The target was a hemin receptor from Rhodobacterales, or possibly one domain of it. The binding site was a mostly helical surface, with a hydrophobic middle bordered by charged and polar side chains. Every statement about binding here came from a prediction, since structures and outcomes alike were computed and not measured.

Target sequence: MLTQTEIASIRSSWLAVATDRDRAGEVFYDNLFRTAPETKSMFNTSARVQGRKLMETLAIVVDGLDQFDALLPTLRHLGKTHAALGVRPEHYDIVGATLIKTLRDTAGGKFGPQEDAAWRKAYGTIADIMKAAD

Starting design, an 82-residue minibinder: GRLSDAEKERRIEAAQRELQELAARLTRENPGLRIEARAVIPGPDYGLVQFRLSGPPSAEIRRRLERAREEFLDRAKAIEAR

Structure prediction before any mutation:
């Protein structure tokens, strides 16, 4: 369960990232393909299109963190969708690490140890729900 | 029926507006409860619907929101398949 302080840290850093949402999405996929190039074959569209999808998804998720129970059906559906596309549990670790790095790279100084810890906790909770939905 | 990407986007945007209109209508009809809707369809198997509520909904409102979620996701999947 995220505390109000953790949610505020996530939202503050997210607002900074979302100032240039297209750039953040591209940075994510550049980071992902640099560190885990084997993941590139899992995508059938450009990094720009995939980045936009990711950023729209994150915006929905961040907006729902203060009503997490209402977010659960969305997260379960998302988990089933990813499993049907061939996403495996080990991919969540790679994506999580890449996301944290991307947020740090694109938050313009709004990302310190407090934000790092809050995002890691949120991502871990969400990933566990998504993995269990399959 | 083949649809251009632009036509698919227009139809998805219309479906999104219908969700937002339902939320606005339920807010007007239920004093003390405010409902907002947001939905994205990044791809045919990759849709999300989120309702934000000012408080717990009645069972009837909960059922209407869940039906609306399902209808939106089915409609978006059908549009993307064209």
């Amino acid at each position: 369960m995220l505390t109000q302080t953790e949610i505020a840290s996530i939202r503050s850093s997210w607002l900074a990232v979302a100032t240039d949402r297209d750039r953040a999405g591209e940075v994510f996929y550049d980071n992902l393909f640099r560190t885990a190039p084997e993941t590139k074959s899992m995508f059938n569209t450009s990094a720009r299109v995939q980045g936009r999808k990711l950023m729209e998804t994150l915006a929905i998720v961040v907006d729902g963190l203060d009503q997490f129970d209402a977010l659960l059906p969305t997260l379960r559906h998302l988990g089933k969708t990813h499993a049907a596309l061939g996403v495996r549990p080990e991919h969540y670790d790679i994506v999580g690490a890449t996301l944290i790095k991307t947020l740090r790279d694109t938050a313009g100084g709004k990302f310190g140890p407090q934000e790092d810890a809050a995002w890691r906790k949120a991502y871990g909770t969400i990933a566990d729900i998504m993995k269990a939905a399959d | 029926g083949r649809l251009s990407d632009a036509e698919k986007e227009r139809r998805i945007e219309a479906a999104q507006r219908e969700l937002q209109e339902l939320a606005a209508r339920l807010t007007r009809e239920n004093p003390g409860l405010r409902i907002e809707a947001r939905a994205v369809i990044p791809g045919p198997d990759y849709g999300l619907v989120q309702f934000r509520l000012s408080g717990p909904p009645s069972a009837e409102i909960r059922r209407r929101l869940e039906r609306a979620r399902e209808e939106f996701l089915d409609r978006a999947k059908a549009i993307e398949a064209r």

The starting binder laid two strands across the site. Its Arg38, Val40, Leu48 and Gln50 gathered around target Ile60, and Leu48 also reached target Thr57, Thr74 and Leu78. Binder Pro42 rested against target Lys53, and binder Tyr46 against target Leu78, Thr81 and His82. Binder Arg52 formed salt bridges with target Asp63 and Asp66, while backbone hydrogen bonds linked binder Val49 to target Thr74 and binder Leu53 to target Gln67. This design was the first incumbent, meaning the best so far, from which each candidate was made and against which it was judged. All replacements were in the binder.

The first candidate, Asp45Gly + Phe51Arg + Leu73Phe, was expected to be a weaker binder. The original residues had only grazed the target, and the candidate had no reliable bound pose, so contacts did not explain the loss. Trading an aromatic strand residue for a charged one may have disturbed the binder's own packing, but the replacements could not be judged separately.

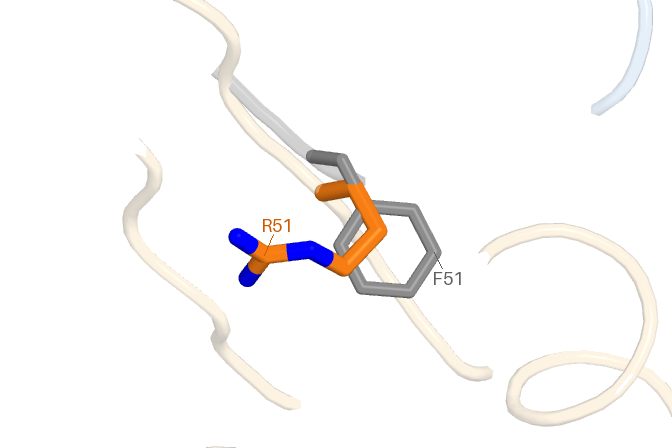
Phe51Arg is laid onto the earlier design's pose, with the old side chain gray and the new one orange; target residues are blue in close-ups, but none is near enough to appear here. The close-ups each come from a single predicted structure, whose polar contacts are dashed; the text counts only contacts that most of the models share.

Asp45Lys + Gln50Asn + Arg52Glu also gave what was expected to be a weaker binder. Its placement on the target was uncertain, but the old contacts suggested a cause. Binder Arg52 had paired with target Asp63 and Asp66, acids that would repel a glutamate, and the shorter Asn50 might have reached target Ile60 less well.

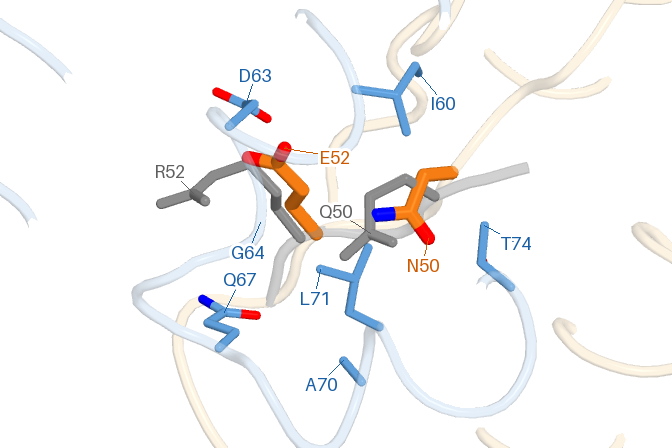
Arg52Glu and Gln50Asn are laid onto the earlier pose near target Ile60, Asp63, Gln67 and Leu71.

With Arg38Tyr + Pro42Asp + Leu53Asn, a weaker binder was again expected, and no dependable complex emerged. Removing binder Arg38 took a positive charge away from target Arg21, but also altered a side chain that covered target Ile60. An aspartate at binder position 42 could in principle have paired with target Lys53, yet any such benefit did not show in this combination.

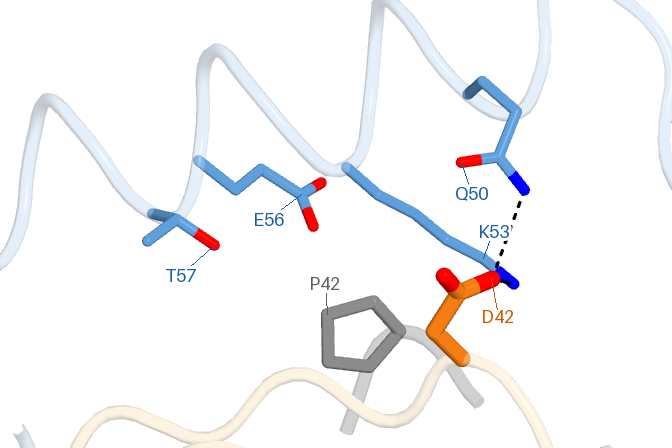
Pro42Asp is shown with target Gln50, Lys53, Glu56 and Thr57.

Arg38Ala + Ile41Tyr + Gln50Tyr was expected to bind more weakly than the incumbent. Binder Ile41 had made no consistent contact, whereas Arg38 and Gln50 both lay against target Ile60. Alanine would have offered less cover there, but without a trustworthy pose the loss could not be assigned to one replacement.

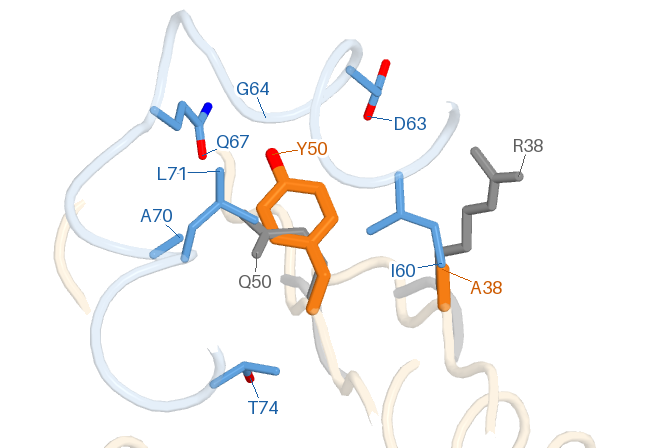
Gln50Tyr and Arg38Ala appear beside target Ile60, Asp63, Gly64, Ala70 and Leu71.

Next came Arg38Lys + Gln50Tyr + Arg52Lys, likewise expected to be a weaker binder. It too could not be placed with confidence. Lysine keeps arginine's charge but lacks its flat guanidinium group, which may have mattered against target Ile60 and around target Asp63 and Asp66. The tyrosine's share was unknown, and the starting design remained the incumbent.

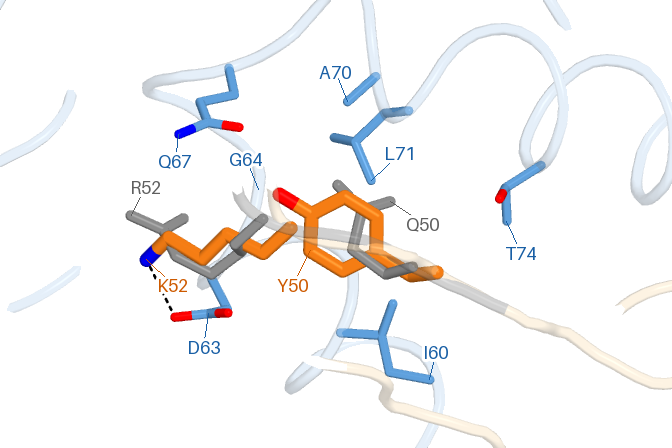
Gln50Tyr and Arg52Lys are drawn with target Ile60, Asp63, Gly64, Gln67 and Leu71.

Ile41Val + Pro42Leu + Leu53Thr was expected to be a stronger binder and became the incumbent. Binder Leu42 kept the packing against target Lys53 and added a backbone hydrogen bond to it, while Val41 brushed the same lysine. Binder Thr53 preserved the backbone link to target Gln67. Elsewhere, binder Gln50 gained contact with target Leu71, and binder Arg69 lost a hydrogen bond to target Thr74. Proline restricts the backbone and has no amide hydrogen, so its removal plausibly let the strand settle better, although that replacement was not tested alone.

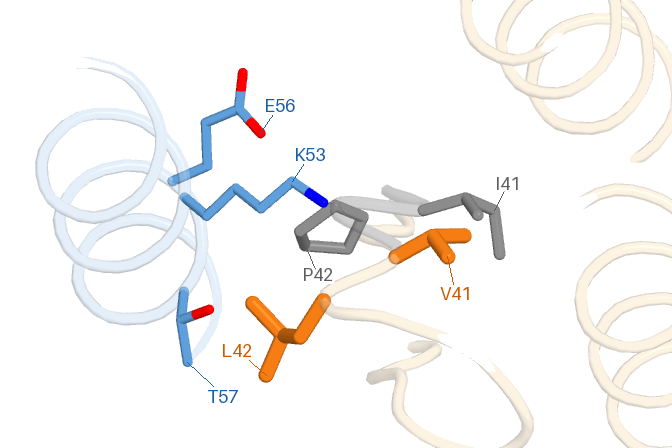
Pro42Leu and Ile41Val are shown next to target Lys53, Glu56 and Thr57.

Made from that new incumbent, Val40Tyr + Leu42Val + Val49Pro was expected to be a weaker binder. No convincing pose was found. Binder Val40 had fitted against target Glu56, Thr57 and Ile60, where tyrosine may have been too bulky, and valine at position 42 shortened the side chain lying on target Lys53. Proline at binder position 49 could have distorted the strand and broken its backbone hydrogen bond to target Thr74.

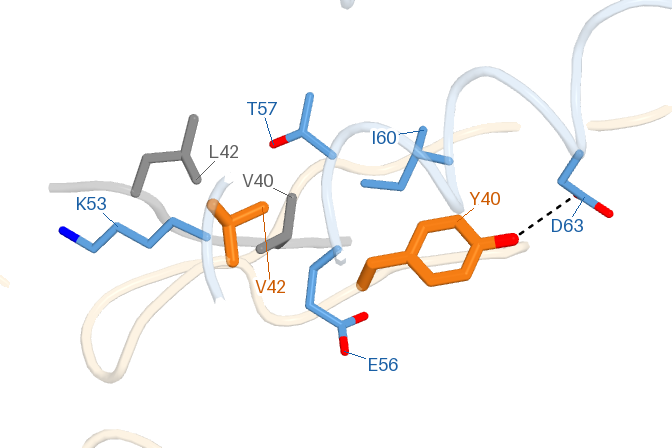
Val40Tyr and Leu42Val appear with target Lys53, Glu56, Thr57, Ile60 and Asp63.

The single replacement Asp45Asn left expected binding about the same and was not kept. This binder loop residue went from a backbone hydrogen bond with target Thr81 to a glancing touch, which suggested that neither that bond nor the negative charge contributed much.

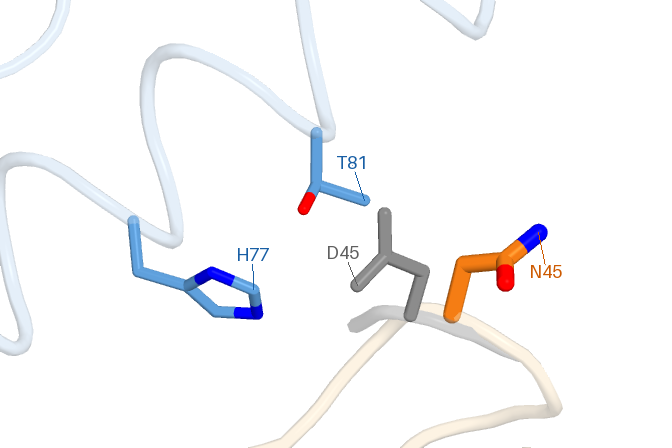
Asp45Asn is shown near target His77 and Thr81.

Leu73Val was expected to make a far weaker binder. Leu73, on the binder's second helix, had leaned on target His77 in the incumbent, and with valine the complex was no longer reliably predicted. Valine is shorter, branches close to the backbone and suits helices less well, so it may have compromised both the contact and the helix behind it.

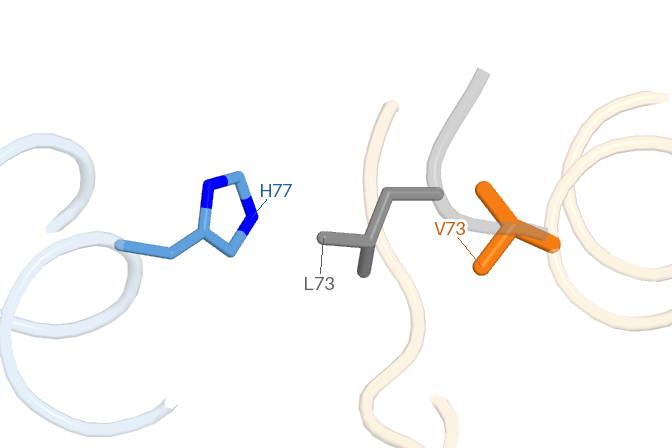
Leu73Val is drawn opposite target His77.

For Glu66Lys, the expectation was a weaker binder. Binder Glu66 had only skimmed target Pro73, and the candidate's pose was uncertain, so the contacts gave no clear explanation. The charge reversal might have upset interactions within the binder.

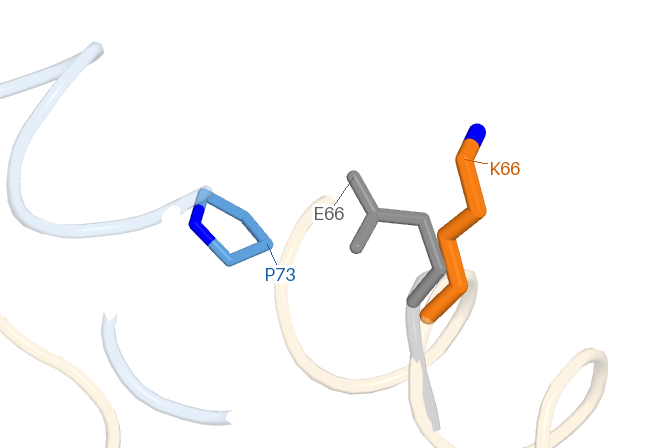
Glu66Lys appears beside target Pro73.

Val40Ser was expected to bind about as well as the incumbent, which stayed in place. The serine gave up contact with target Ile60 but remained against target Glu56 and hydrogen bonded to target Thr57. Binder Leu42 also gained a backbone hydrogen bond to target Gln50 and packing against target Leu54. These gains seemed to balance the lost hydrophobic contact.

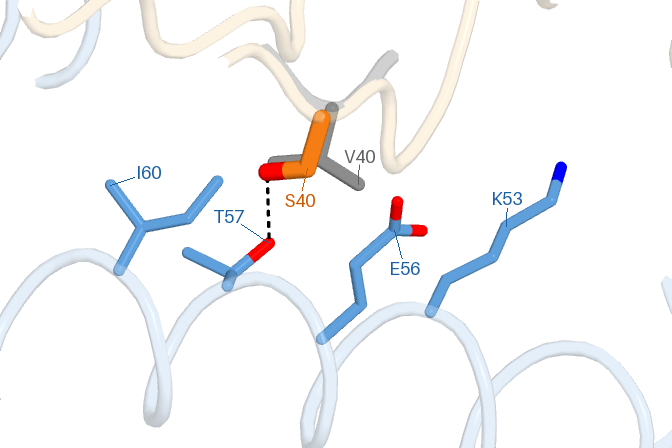
Val40Ser is shown among target Lys53, Glu56, Thr57 and Ile60.

Gln16Lys made no appreciable difference to expected binding and was set aside. The glutamine, on the binder's first helix, had no persistent target contact, and the lysine only just reached target Glu56. Opposite charges that meet loosely in water often contribute little.

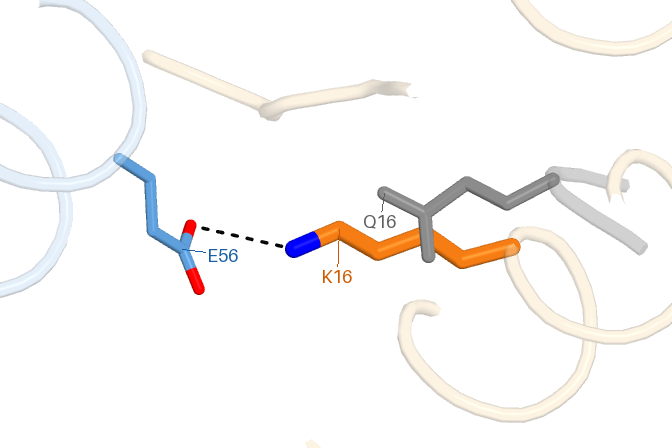
Gln16Lys is drawn with target Glu56.

Gln50Tyr on its own was expected to be a far stronger binder, and it took over as incumbent. The glutamine had touched target Ile60 and Leu71 and hydrogen bonded to the Ile60 backbone. Tyrosine lost that bond but spread across target Ile60, Asp63, Gly64, Ala70 and Leu71, and binder Arg52 gained packing against target Gln67. Small residues such as glycine and alanine leave hollows on a helical surface, and the ring probably filled one. The two earlier candidates containing Gln50Tyr had presumably suffered from their accompanying replacements or from their different parent design.

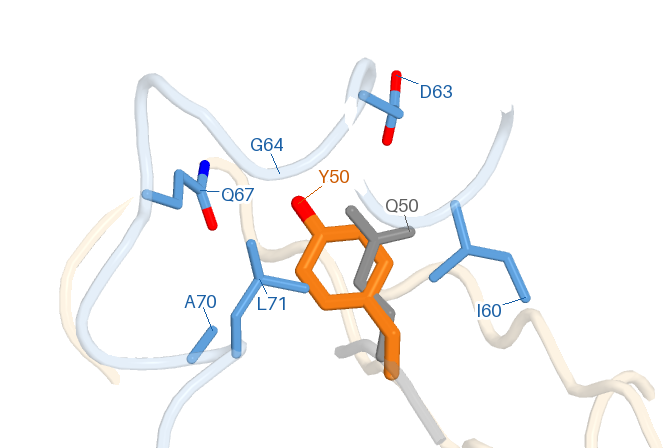
Gln50Tyr is shown with target Ile60, Asp63, Gly64, Gln67, Ala70 and Leu71.

Arg38Glu + Leu73Ile + Glu80Gln was expected to be a far weaker binder. It had no credible pose to inspect. Binder Arg38 had lain on target Ile60, and a glutamate there would have brought negative charge near target Asp63. Isoleucine at binder position 73, facing target His77, shared the early branching of the valine tried before. Either could have hurt, while binder Glu80 had no stable target contact to lose.

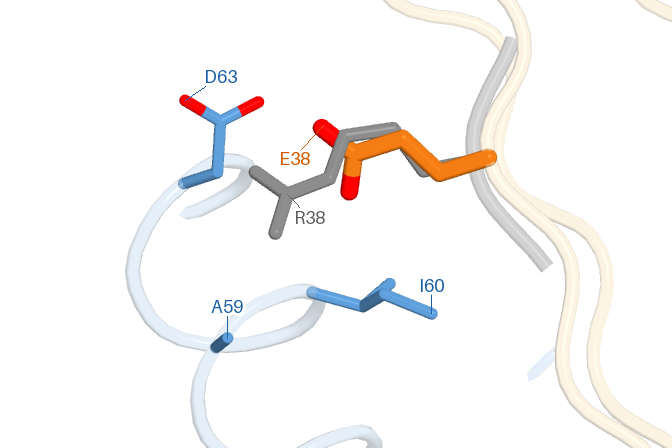
Arg38Glu appears near target Ala59, Ile60 and Asp63.

Gln16Lys was then tried on the incumbent carrying Tyr50, where it was expected to give a stronger binder and was carried forward. The lysine again made only faint contact with target Glu56. Binder Tyr46 gained packing against target Leu85, but binder Val41 lost a backbone hydrogen bond to target Lys53, and binder Arg52 lost its salt bridge with target Asp63. These mixed shifts did not clearly explain the gain, though the result suggested that a replacement's value could depend on the surrounding design.

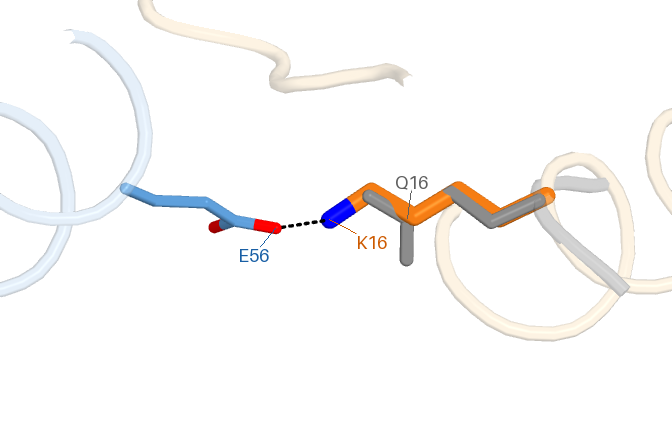
Gln16Lys is shown alongside target Glu56.

Asp5Glu + Val40Ser + Tyr46Gln was expected to be a stronger binder still, and became the incumbent. Binder Asp5 had made no regular contact, but the longer glutamate reached target Thr45 and formed a salt bridge with target Lys53. Binder Ser40 again hydrogen bonded to target Thr57, with binder Leu42 gaining the same contacts to target Gln50 and Leu54 as before. Binder Gln46 kept the tyrosine's hydrogen bond to target His82 and its contact with Leu85, while giving up packing on Leu78, Thr81 and His82. Binder Leu48 also lost contact with target Thr57, and binder Glu13 came near the like-charged target Glu56. The new polar pairings may have outweighed these costs, but no single replacement could be credited.

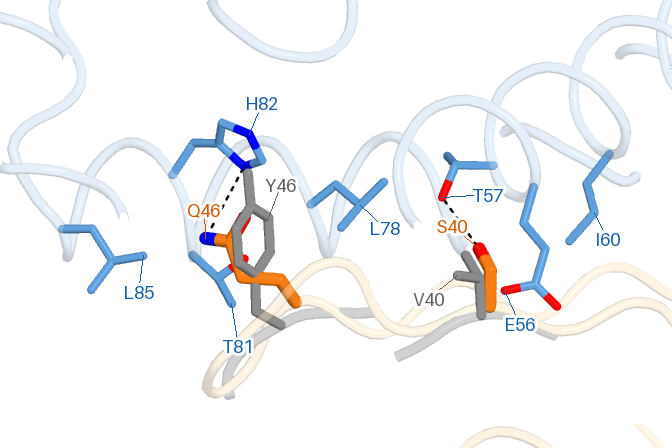
Tyr46Gln and Val40Ser are drawn with target Glu56, Thr57, Ile60, Leu78, Thr81, His82 and Leu85.

After Glu80Asp, expected binding was essentially unchanged, and the incumbent stood. The shorter side chain lost a marginal touch on target Lys53, and binder Leu42 no longer rested on target Thr57. Neither contact appeared decisive.

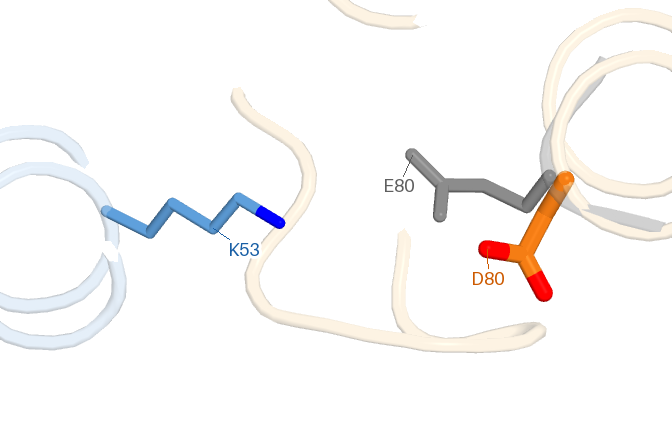
Glu80Asp is shown with target Lys53.

Glu9Arg + Gln46Phe + Tyr50Phe was expected to be a binder of similar strength and was not adopted. Binder Arg9 formed a salt bridge with target Glu56 but sat near the positive target Arg52. Binder Phe46 traded the hydrogen bond to target His82 for broader packing over Leu78, Thr81, His82 and Leu85. Binder Phe50 covered the same patch as tyrosine, plus target Gln67, hinting that the ring mattered more than the hydroxyl. Even with a new backbone hydrogen bond from binder Asp45 to target His77 and a salt bridge from binder Glu80 to target Lys53, the added contacts brought no clear predicted advantage.

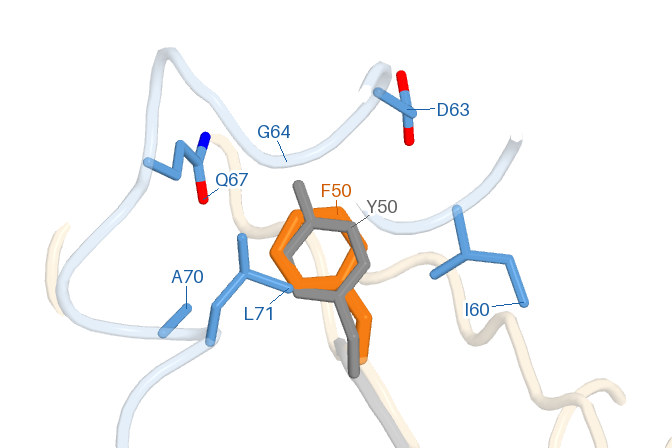
Tyr50Phe appears among target Ile60, Asp63, Gly64, Gln67, Ala70 and Leu71.

The best design overall therefore carried Asp5Glu + Gln16Lys + Val40Ser + Ile41Val + Pro42Leu + Tyr46Gln + Gln50Tyr + Leu53Thr. It was expected to be a far stronger binder than the starting design, and its interface was predicted with confidence.

Final sequence: GRLSEAEKERRIEAAKRELQELAARLTRENPGLRIEARASVLGPDQGLVYFRTSGPPSAEIRRRLERAREEFLDRAKAIEAR

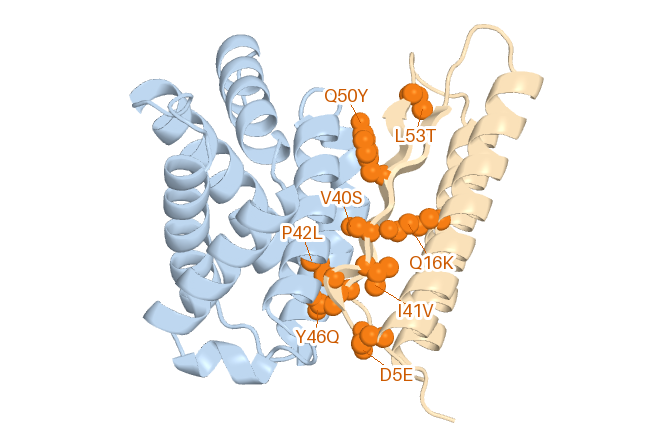
The whole final complex is shown with the target pale blue, the binder pale orange and the side chains that differ from the start as orange spheres.

The predictions favored, above all, an aromatic ring at binder position 50, over target Ile60, Gly64, Ala70 and Leu71. Around it, the best design kept binder Leu48 on target Ile60, Thr74 and Leu78, binder Leu42 on target Lys53, Leu54 and Thr57, and binder Leu73 on target His77. Backbone hydrogen bonds at binder positions 42, 45, 49 and 53 helped hold the strands and their loop against the site. At the rim, the favored design matched charges: binder Arg38 and Arg52 with the target's Asp63 and Asp66 patch, binder Lys16 in a salt bridge with target Glu56, and binder Glu5 with target Lys53. There was more freedom at binder position 40, which accepted valine or serine, and at position 46, which accepted glutamine or an aromatic residue.

The predictions most directly disfavored valine at binder position 73 and lysine at position 66, each tested alone. With less certainty, because the evidence came from combined replacements, they also argued against replacing binder Arg38 or Arg52, crowding position 40 with a large ring, or putting proline into the strand at position 49.